Substitutions in an antibody Fv against an isoaspartyl peptidase

The target is an isoaspartyl peptidase from Oscillospiraceae, possibly a single domain of it: MKYIVHKRFKNKAICGDVNLPALTECESYDGFITYEGKTICCETSENAHQYFSRNDDGMGMVRGHLTQSIQKALSKRDSDYQDRWDMVWDDNVCKKYKRTDYEDYWLWNHEFFHASIDDLRHIAQLVGVKEVM

The starting antibody Fv, with its heavy chain (HC) and light chain (LC) each numbered sequentially, is: VH: DVQLQESGPSLVKPSQTLSLTCSVTGDSIESFSWSWIRKFPGNRLEYMGYVHALGVTRYNPSLKSRISITRDTSKNQYYLDLNSVTTEDTATYYCANRALDYWGQGTLVTVSA VL: DIVLTQSPATLSVTPGNSVSLSCRASQSISDFLHWYQQKSHESPRLLIKYAETLESGIPSRFRGRGRGTRFRLSINSVETEDFGMYFCQQSIRRIRTFGGGTKLEIK

Predicted complex (target, then binder):
Amino acid sequence: MKYIVHKRFKNKAICGDVNLPALTECESYDGFITYEGKTICCETSENAHQYFSRNDDGMGMVRGHLTQSIQKALSKRDSDYQDRWDMVWDDNVCKKYKRTDYEDYWLWNHEFFHASIDDLRHIAQLVGVKEVM
Amino acid sequence: DVQLQESGPSLVKPSQTLSLTCSVTGDSIESFSWSWIRKFPGNRLEYMGYVHALGVTRYNPSLKSRISITRDTSKNQYYLDLNSVTTEDTATYYCANRALDYWGQGTLVTVSA
Amino acid sequence: DIVLTQSPATLSVTPGNSVSLSCRASQSISDFLHWYQQKSHESPRLLIKYAETLESGIPSRFRGRGRGTRFRLSINSVETEDFGMYFCQQSIRRIRTFGGGTKLEIK
């Protein structure tokens, strides 16, 4: 599977400290994101979700932008905070990406970070992301 | 600026349906979520329920199936219906947005034979 | 259901003195706690949102503190316009709940 770095990754990888600029192309092997034969992180890890996006369709940079923008919009503690969350809880597209092991909390499952661009654009519009790529 | 105004009867008989209207100006009701709140004699506030921008409603369980919140987007209004009222439903009724930072001025509804 | 317990029920103060109002939640609500003022014949007015954030247009003598289950509203140097009812309200649940209120009255 193909991945792209959508945001500079300057962290401790499994192989040691790395510095991967945005637009770096990576591949997955056996459930791990790799670069030039080096193991970076597990595909389901927080580091994978924060810095890497699936790119088999060439849309990895857009996917990374959308997932980050959605999370940023939902974290904003303004007058619309609760209204955005109320809509997320009731939206059938959003529900496809909810972790089911937490009934009282909304956590995005792993598939959210690999979601189709159409689904991500739907969610972005729902939560008020203004610049939808 | 969003403005809300309640309207409806000030006196309702027991067993009847209490019906109130909230008229919203300054924004489209389709873009936001809207609430009903009431204040009983003795200063107790109760959140009754809301309708959100997608049209889904949620109600306080204390009101069971007596409550209905609806909207008419063409009139920019939303409504409260409370069935089978008793004297214990005597209160000042407020409409407000979901965030509860914009409130109507309130309307006193007395339930009395 | 989340129960909010406000204390004291009534607080008498001479203008110029400072006061502190308490709100306790029956379970953790993080910082999803808001404070309202209501004067006679008026609608509730938002003072503090998310426990500690002062609403635009509210005087800086009002201050909110707290997280979890214990919250306070402080008023430094109470002015005559501050007398009335004060309510806390939680927003962690879809169905909001309010505290029973504290009446702030002139001594």

Every structure and outcome described here is a computed prediction, and none comes from a measurement.

The first mutant changes A to N at position 99 of the HC, in CDR-H3, and comes out about level with the parent sequence in the prediction. The alanine only grazes target S79, whereas the asparagine forms a hydrogen bond with that residue's backbone. Elsewhere, the salt bridge between HC R58 and target D90 disappears. The gain and the loss may cancel, and the substitution is not kept.

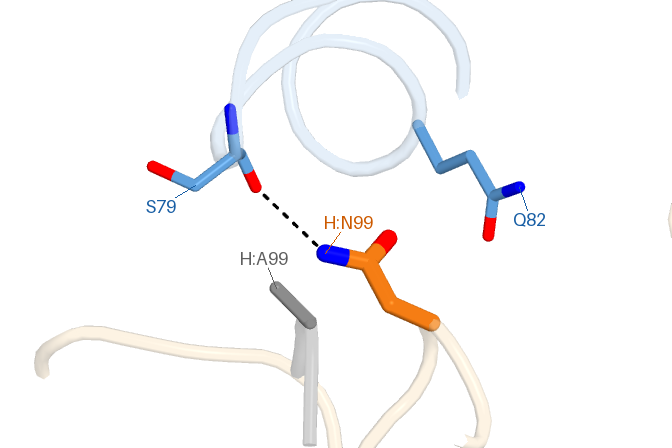
HC A to N at position 99 is shown near target S79 and Q82, with the old side chain in gray, the new one in orange and the target's residues in blue. The close-ups each come from a single predicted structure, whose polar contacts are dashed; the text goes by what most predictions agree on, which may be fewer bonds.

With A to T at the same HC position, the mutant is expected to be a weaker binder. The light touch of alanine on target S79 has no counterpart to compare, because the mutant cannot be placed reliably on the target. Since the larger asparagine is tolerated, size alone is an unlikely cause, and threonine's branching close to the backbone may suit this loop poorly. HC A99 stays.

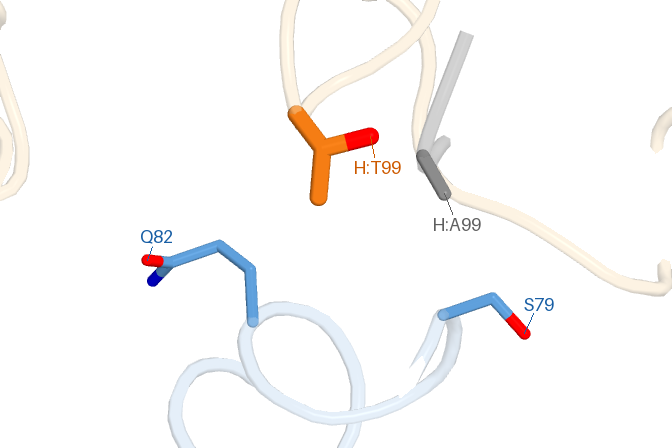
HC A to T at position 99 is shown with target S79 and Q82.

Changing K to N at position 49 of the LC leaves predicted binding essentially unchanged. Neither residue at this framework position makes a lasting contact with the target, which probably explains why removing the positive charge matters so little. The parent sequence is retained.

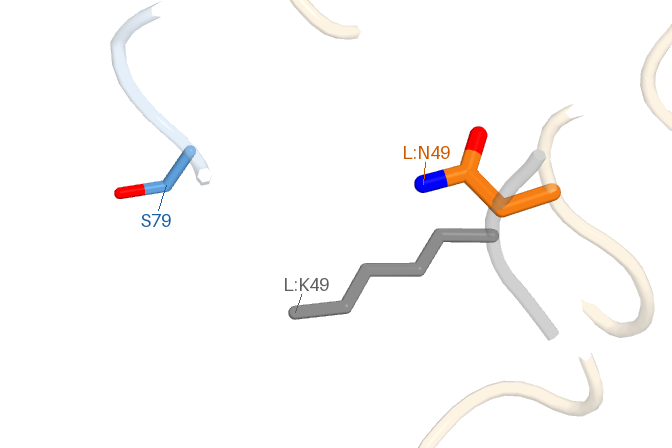
LC K to N at position 49 is shown with target S79.

The next mutant combines two HC substitutions, F to R at position 32 in CDR-H1 and V to S at position 56 in CDR-H2, and it ties with the parent sequence in the prediction. The phenylalanine merely brushes target D80 and D83, while the arginine forms a salt bridge with D80. At HC position 56, valine's packing against target D90 gives way to a hydrogen bond from serine. HC H52 also shifts, giving up its packing and hydrogen bond with target D90 to lie against target M87 and bond to its backbone. A tie could mean that both substitutions are neutral or that their effects oppose each other. The pair is not adopted.

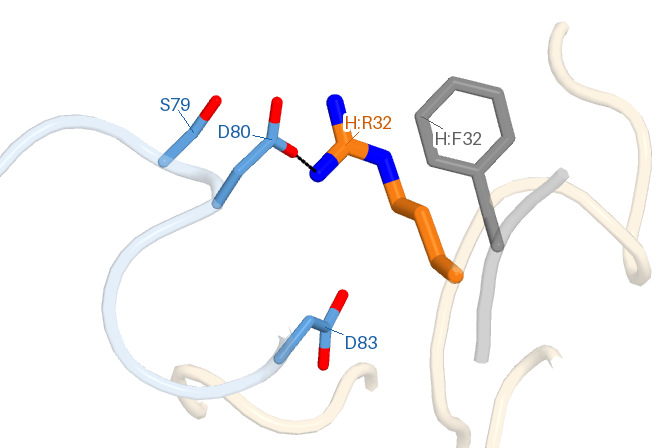
HC F to R at position 32 is shown with target S79, D80 and D83.

On its own, V to S at HC position 56 comes out behind in the prediction. The valine rests against target D90, and the serine mutant yields no dependable model of the complex. A small polar group seems a poor replacement for that packing, which suggests that the arginine in the double mutant was making up for a cost. The valine remains.

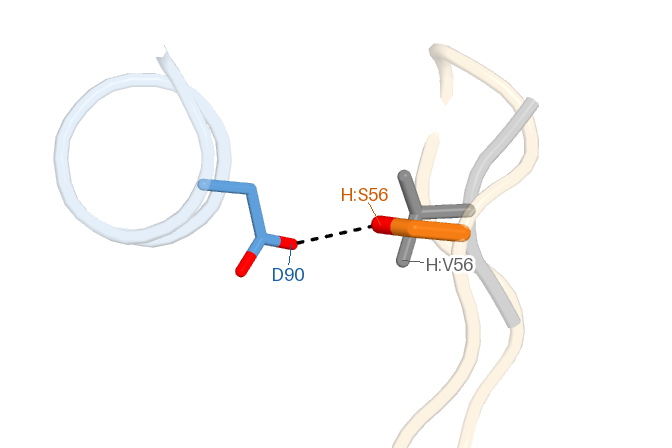
HC V to S at position 56 is shown with target D90.

A mutant with V to W at HC position 56 is also expected to be a weaker binder. Its position on the target is too uncertain to say what replaces the valine's contact with target D90. With both a smaller and a much larger residue falling behind, this spot plausibly prefers a compact nonpolar side chain, and HC V56 is again kept.

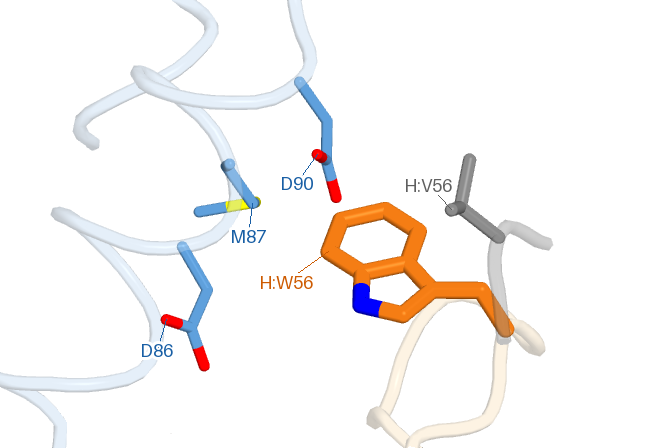
HC V to W at position 56 is shown with target D86, M87 and D90.

In CDR-L2, Y to R at LC position 50 puts the mutant behind in the prediction. The tyrosine lies against target R77 and hydrogen bonds to the backbone of target D78, while the arginine mutant has no trustworthy binding arrangement. An aromatic ring is a good partner for an arginine side chain, and replacing it with a positive charge may bring repulsion from target R77. The substitution is dropped.

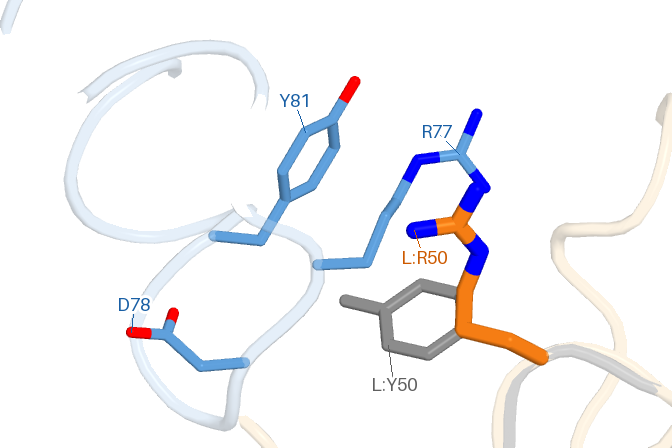
LC Y to R at position 50 is overlaid on the parent sequence's pose, with target R77, D78 and Y81.

Y to K at the same LC position likewise gives what is expected to be a weaker binder. Once more the complex cannot be modelled with confidence. Lysine also lacks the ring and hydroxyl that suit target R77 and D78, and it too is positive. These mutants cannot separate the loss of the tyrosine from the arrival of the charge, but both favor keeping LC Y50.

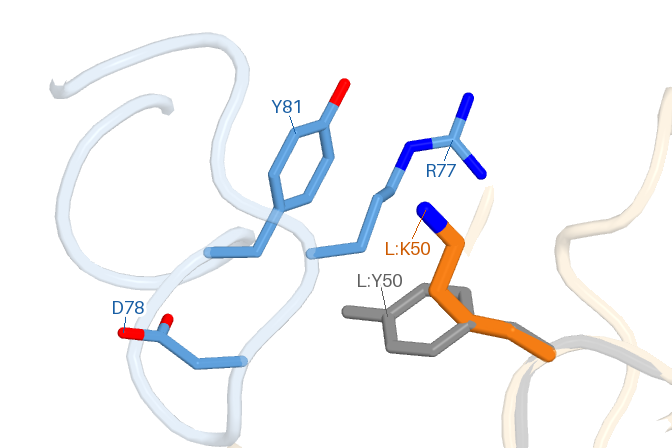
LC Y to K at position 50 is overlaid on the parent sequence's pose, with target R77, D78 and Y81.

Two substitutions in CDR-H2, H to S at HC position 52 and L to G at HC position 54, together come out ahead in the prediction. The histidine sits against target D86 and D90 and hydrogen bonds to D90, and the serine preserves just the hydrogen bond. The leucine touches target M87 and L126, whereas the glycine has no persistent contact. Elsewhere, HC R98 gains packing against target Q82, and HC R58 loses its salt bridge to target D90.

Lost contacts do not readily explain an improvement. One possibility is that a less bulky loop lets the antibody settle better against the target's helix. Neither substitution is tested alone, so the credit belongs to the pair, and this mutant becomes the parent sequence.

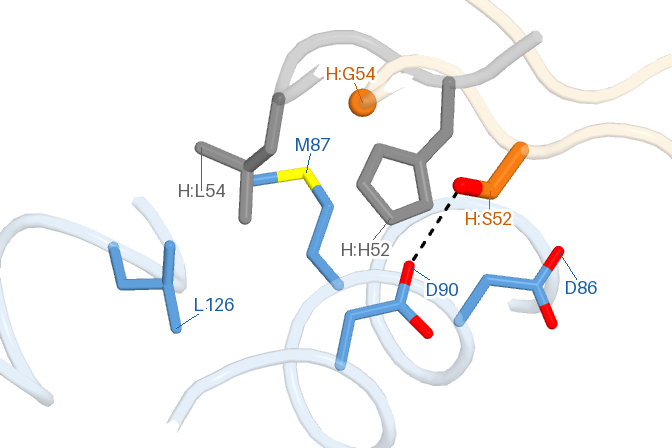
HC H to S at position 52 and L to G at position 54 are shown with target D86, M87, D90 and L126.

On this new background, F to R at HC position 32 is expected to make a stronger binder. The phenylalanine now packs against target D83. The arginine maintains that packing and adds salt bridges to target D80 and D83. These aspartates lie about a helical turn apart, so a long, positively charged side chain can reach both, which probably accounts for the gain. The result also fits the idea that this arginine offset the serine in the earlier double mutant. HC R32 joins the parent sequence.

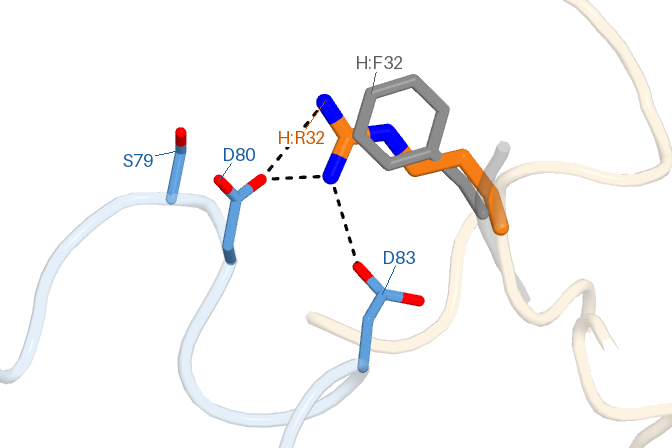
HC F to R at position 32 is shown with target S79, D80 and D83.

With R to K at HC position 98, in CDR-H3, the mutant falls far behind in the prediction. The arginine lies along target Q82 and D86 and forms a salt bridge with D86. Lysine retains the packing and salt bridge at D86 but loses the contact with Q82. That seems a small change for so large a drop, and it suggests that charge is not enough here. Arginine's broad, flat guanidinium group may fit in a way that lysine's amine cannot. HC R98 is retained.

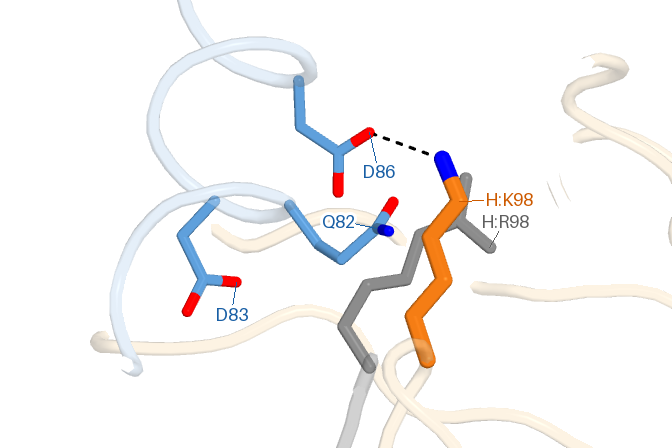
HC R to K at position 98 is shown with target Q82, D83 and D86.

The mutant carrying R to N at LC position 96, in CDR-L3, is expected to be a stronger binder. The arginine hydrogen bonds to target Q82, which the shorter asparagine hardly reaches. The gains appear elsewhere: HC Y50 forms a hydrogen bond to target D86, and LC Y50 packs against target D78 and recovers its bond to that residue's backbone. Meanwhile, LC R93 loses a salt bridge with target D104. Removing a long, charged side chain may let both tyrosines seat better, at the price of a local bond. LC N96 is carried forward in the parent sequence.

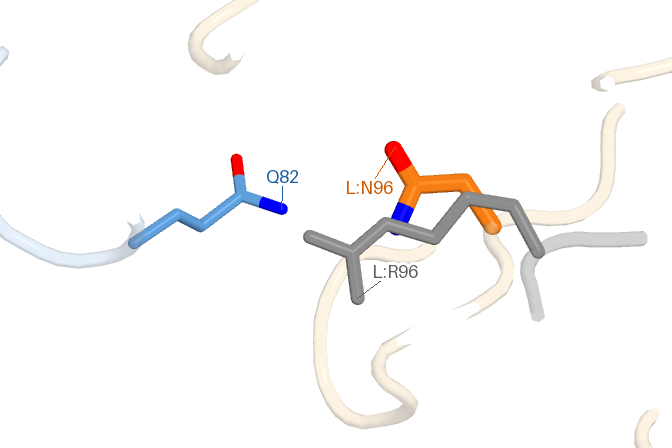
LC R to N at position 96 is shown with target Q82.

R to Y at HC position 98 produces a mutant that is expected to be a much weaker binder. The tyrosine still lies against target Q82 but loses the arginine's packing and salt bridge at target D86. HC S52 also loses its hydrogen bond to target D90, and LC Y50 its packing against target D78. Salt bridges return from HC R58 to target D90 and from LC R93 to target D104, without rescuing the mutant. Lysine holds only D86 and tyrosine only Q82, so the position appears to need a residue that engages both. The arginine stays.

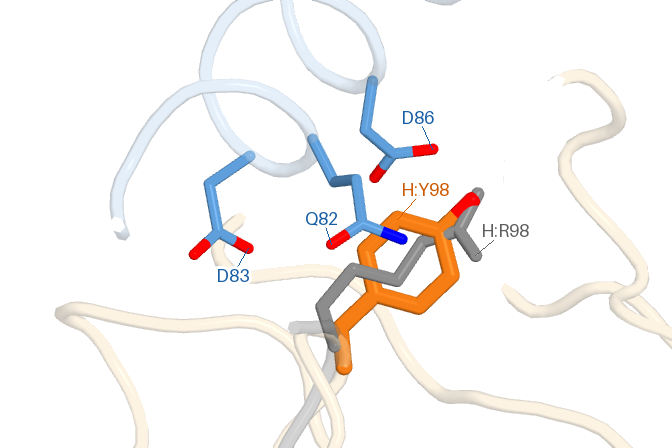
HC R to Y at position 98 is shown with target Q82, D83 and D86.

Changing D to L at HC position 101, in CDR-H3, comes out neither ahead nor behind in the prediction. The aspartate only skims target S79, and the leucine makes no stable contact. HC R98 gains packing against target D83, while HC R32 loses its salt bridge to that residue. The position seems peripheral, and the parent sequence is left as it is.

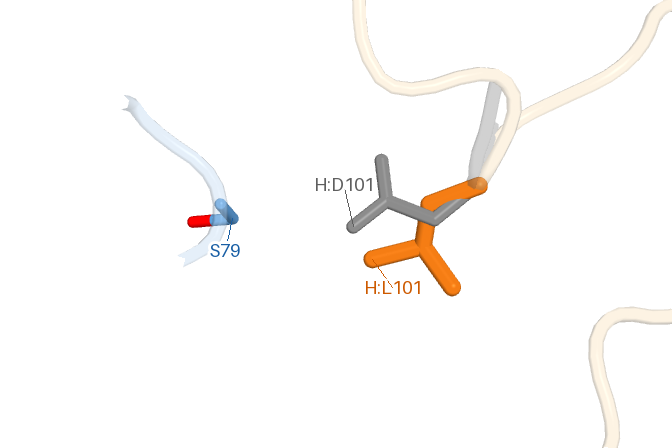
HC D to L at position 101 is shown with target S79.

The best design overall carries F to R at position 32, H to S at position 52 and L to G at position 54 in the HC, along with R to N at position 96 in the LC. It comes out far ahead of the starting antibody in the prediction, although its interface is modelled with only moderate confidence.

Its sequence is: VH: DVQLQESGPSLVKPSQTLSLTCSVTGDSIESRSWSWIRKFPGNRLEYMGYVSAGGVTRYNPSLKSRISITRDTSKNQYYLDLNSVTTEDTATYYCANRALDYWGQGTLVTVSA VL: DIVLTQSPATLSVTPGNSVSLSCRASQSISDFLHWYQQKSHESPRLLIKYAETLESGIPSRFRGRGRGTRFRLSINSVETEDFGMYFCQQSIRRINTFGGGTKLEIK

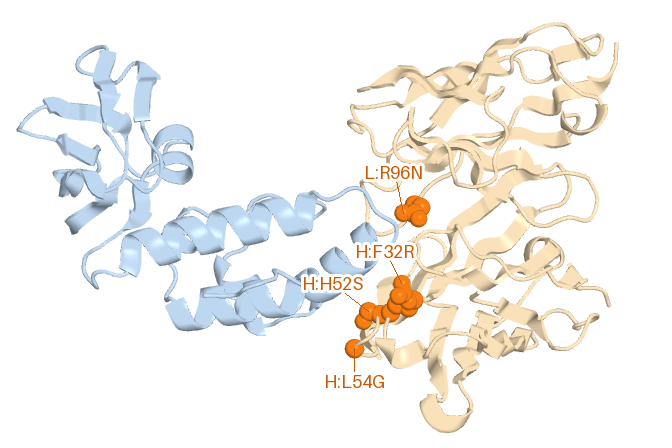
The whole final complex is shown with the target in pale blue, the antibody in pale orange and the side chains that differ from the start as orange spheres.

Against this target, the predictions favor an HC that complements the acidic helix bearing D80, D83, D86 and D90. They favor arginine at HC position 32, pairing with target D80 and D83, and especially at HC position 98, spanning target Q82 and D86. HC S33, Y50 and S52 supply hydrogen bonds along the same helix, and the compact HC V56 rests against target D90. Small residues are favored as a pair at HC positions 52 and 54.

In the LC, the predictions favor tyrosine at position 50 beside target R77 and D78, and the short, neutral asparagine over arginine at position 96. LC D31 pairs with target R77, F32 lies against target R77 and Y81, R93 against target D104 and Y105, and R94 against target W89, though none of these is tested by substitution.

The predictions disfavor lysine or tyrosine at HC position 98, threonine at HC position 99, serine or tryptophan at HC position 56, and arginine or lysine at LC position 50. They favor positive charge where its shape and reach suit a particular aspartate, and they give little reason to add a hydrogen bond or salt bridge at the expense of fit elsewhere.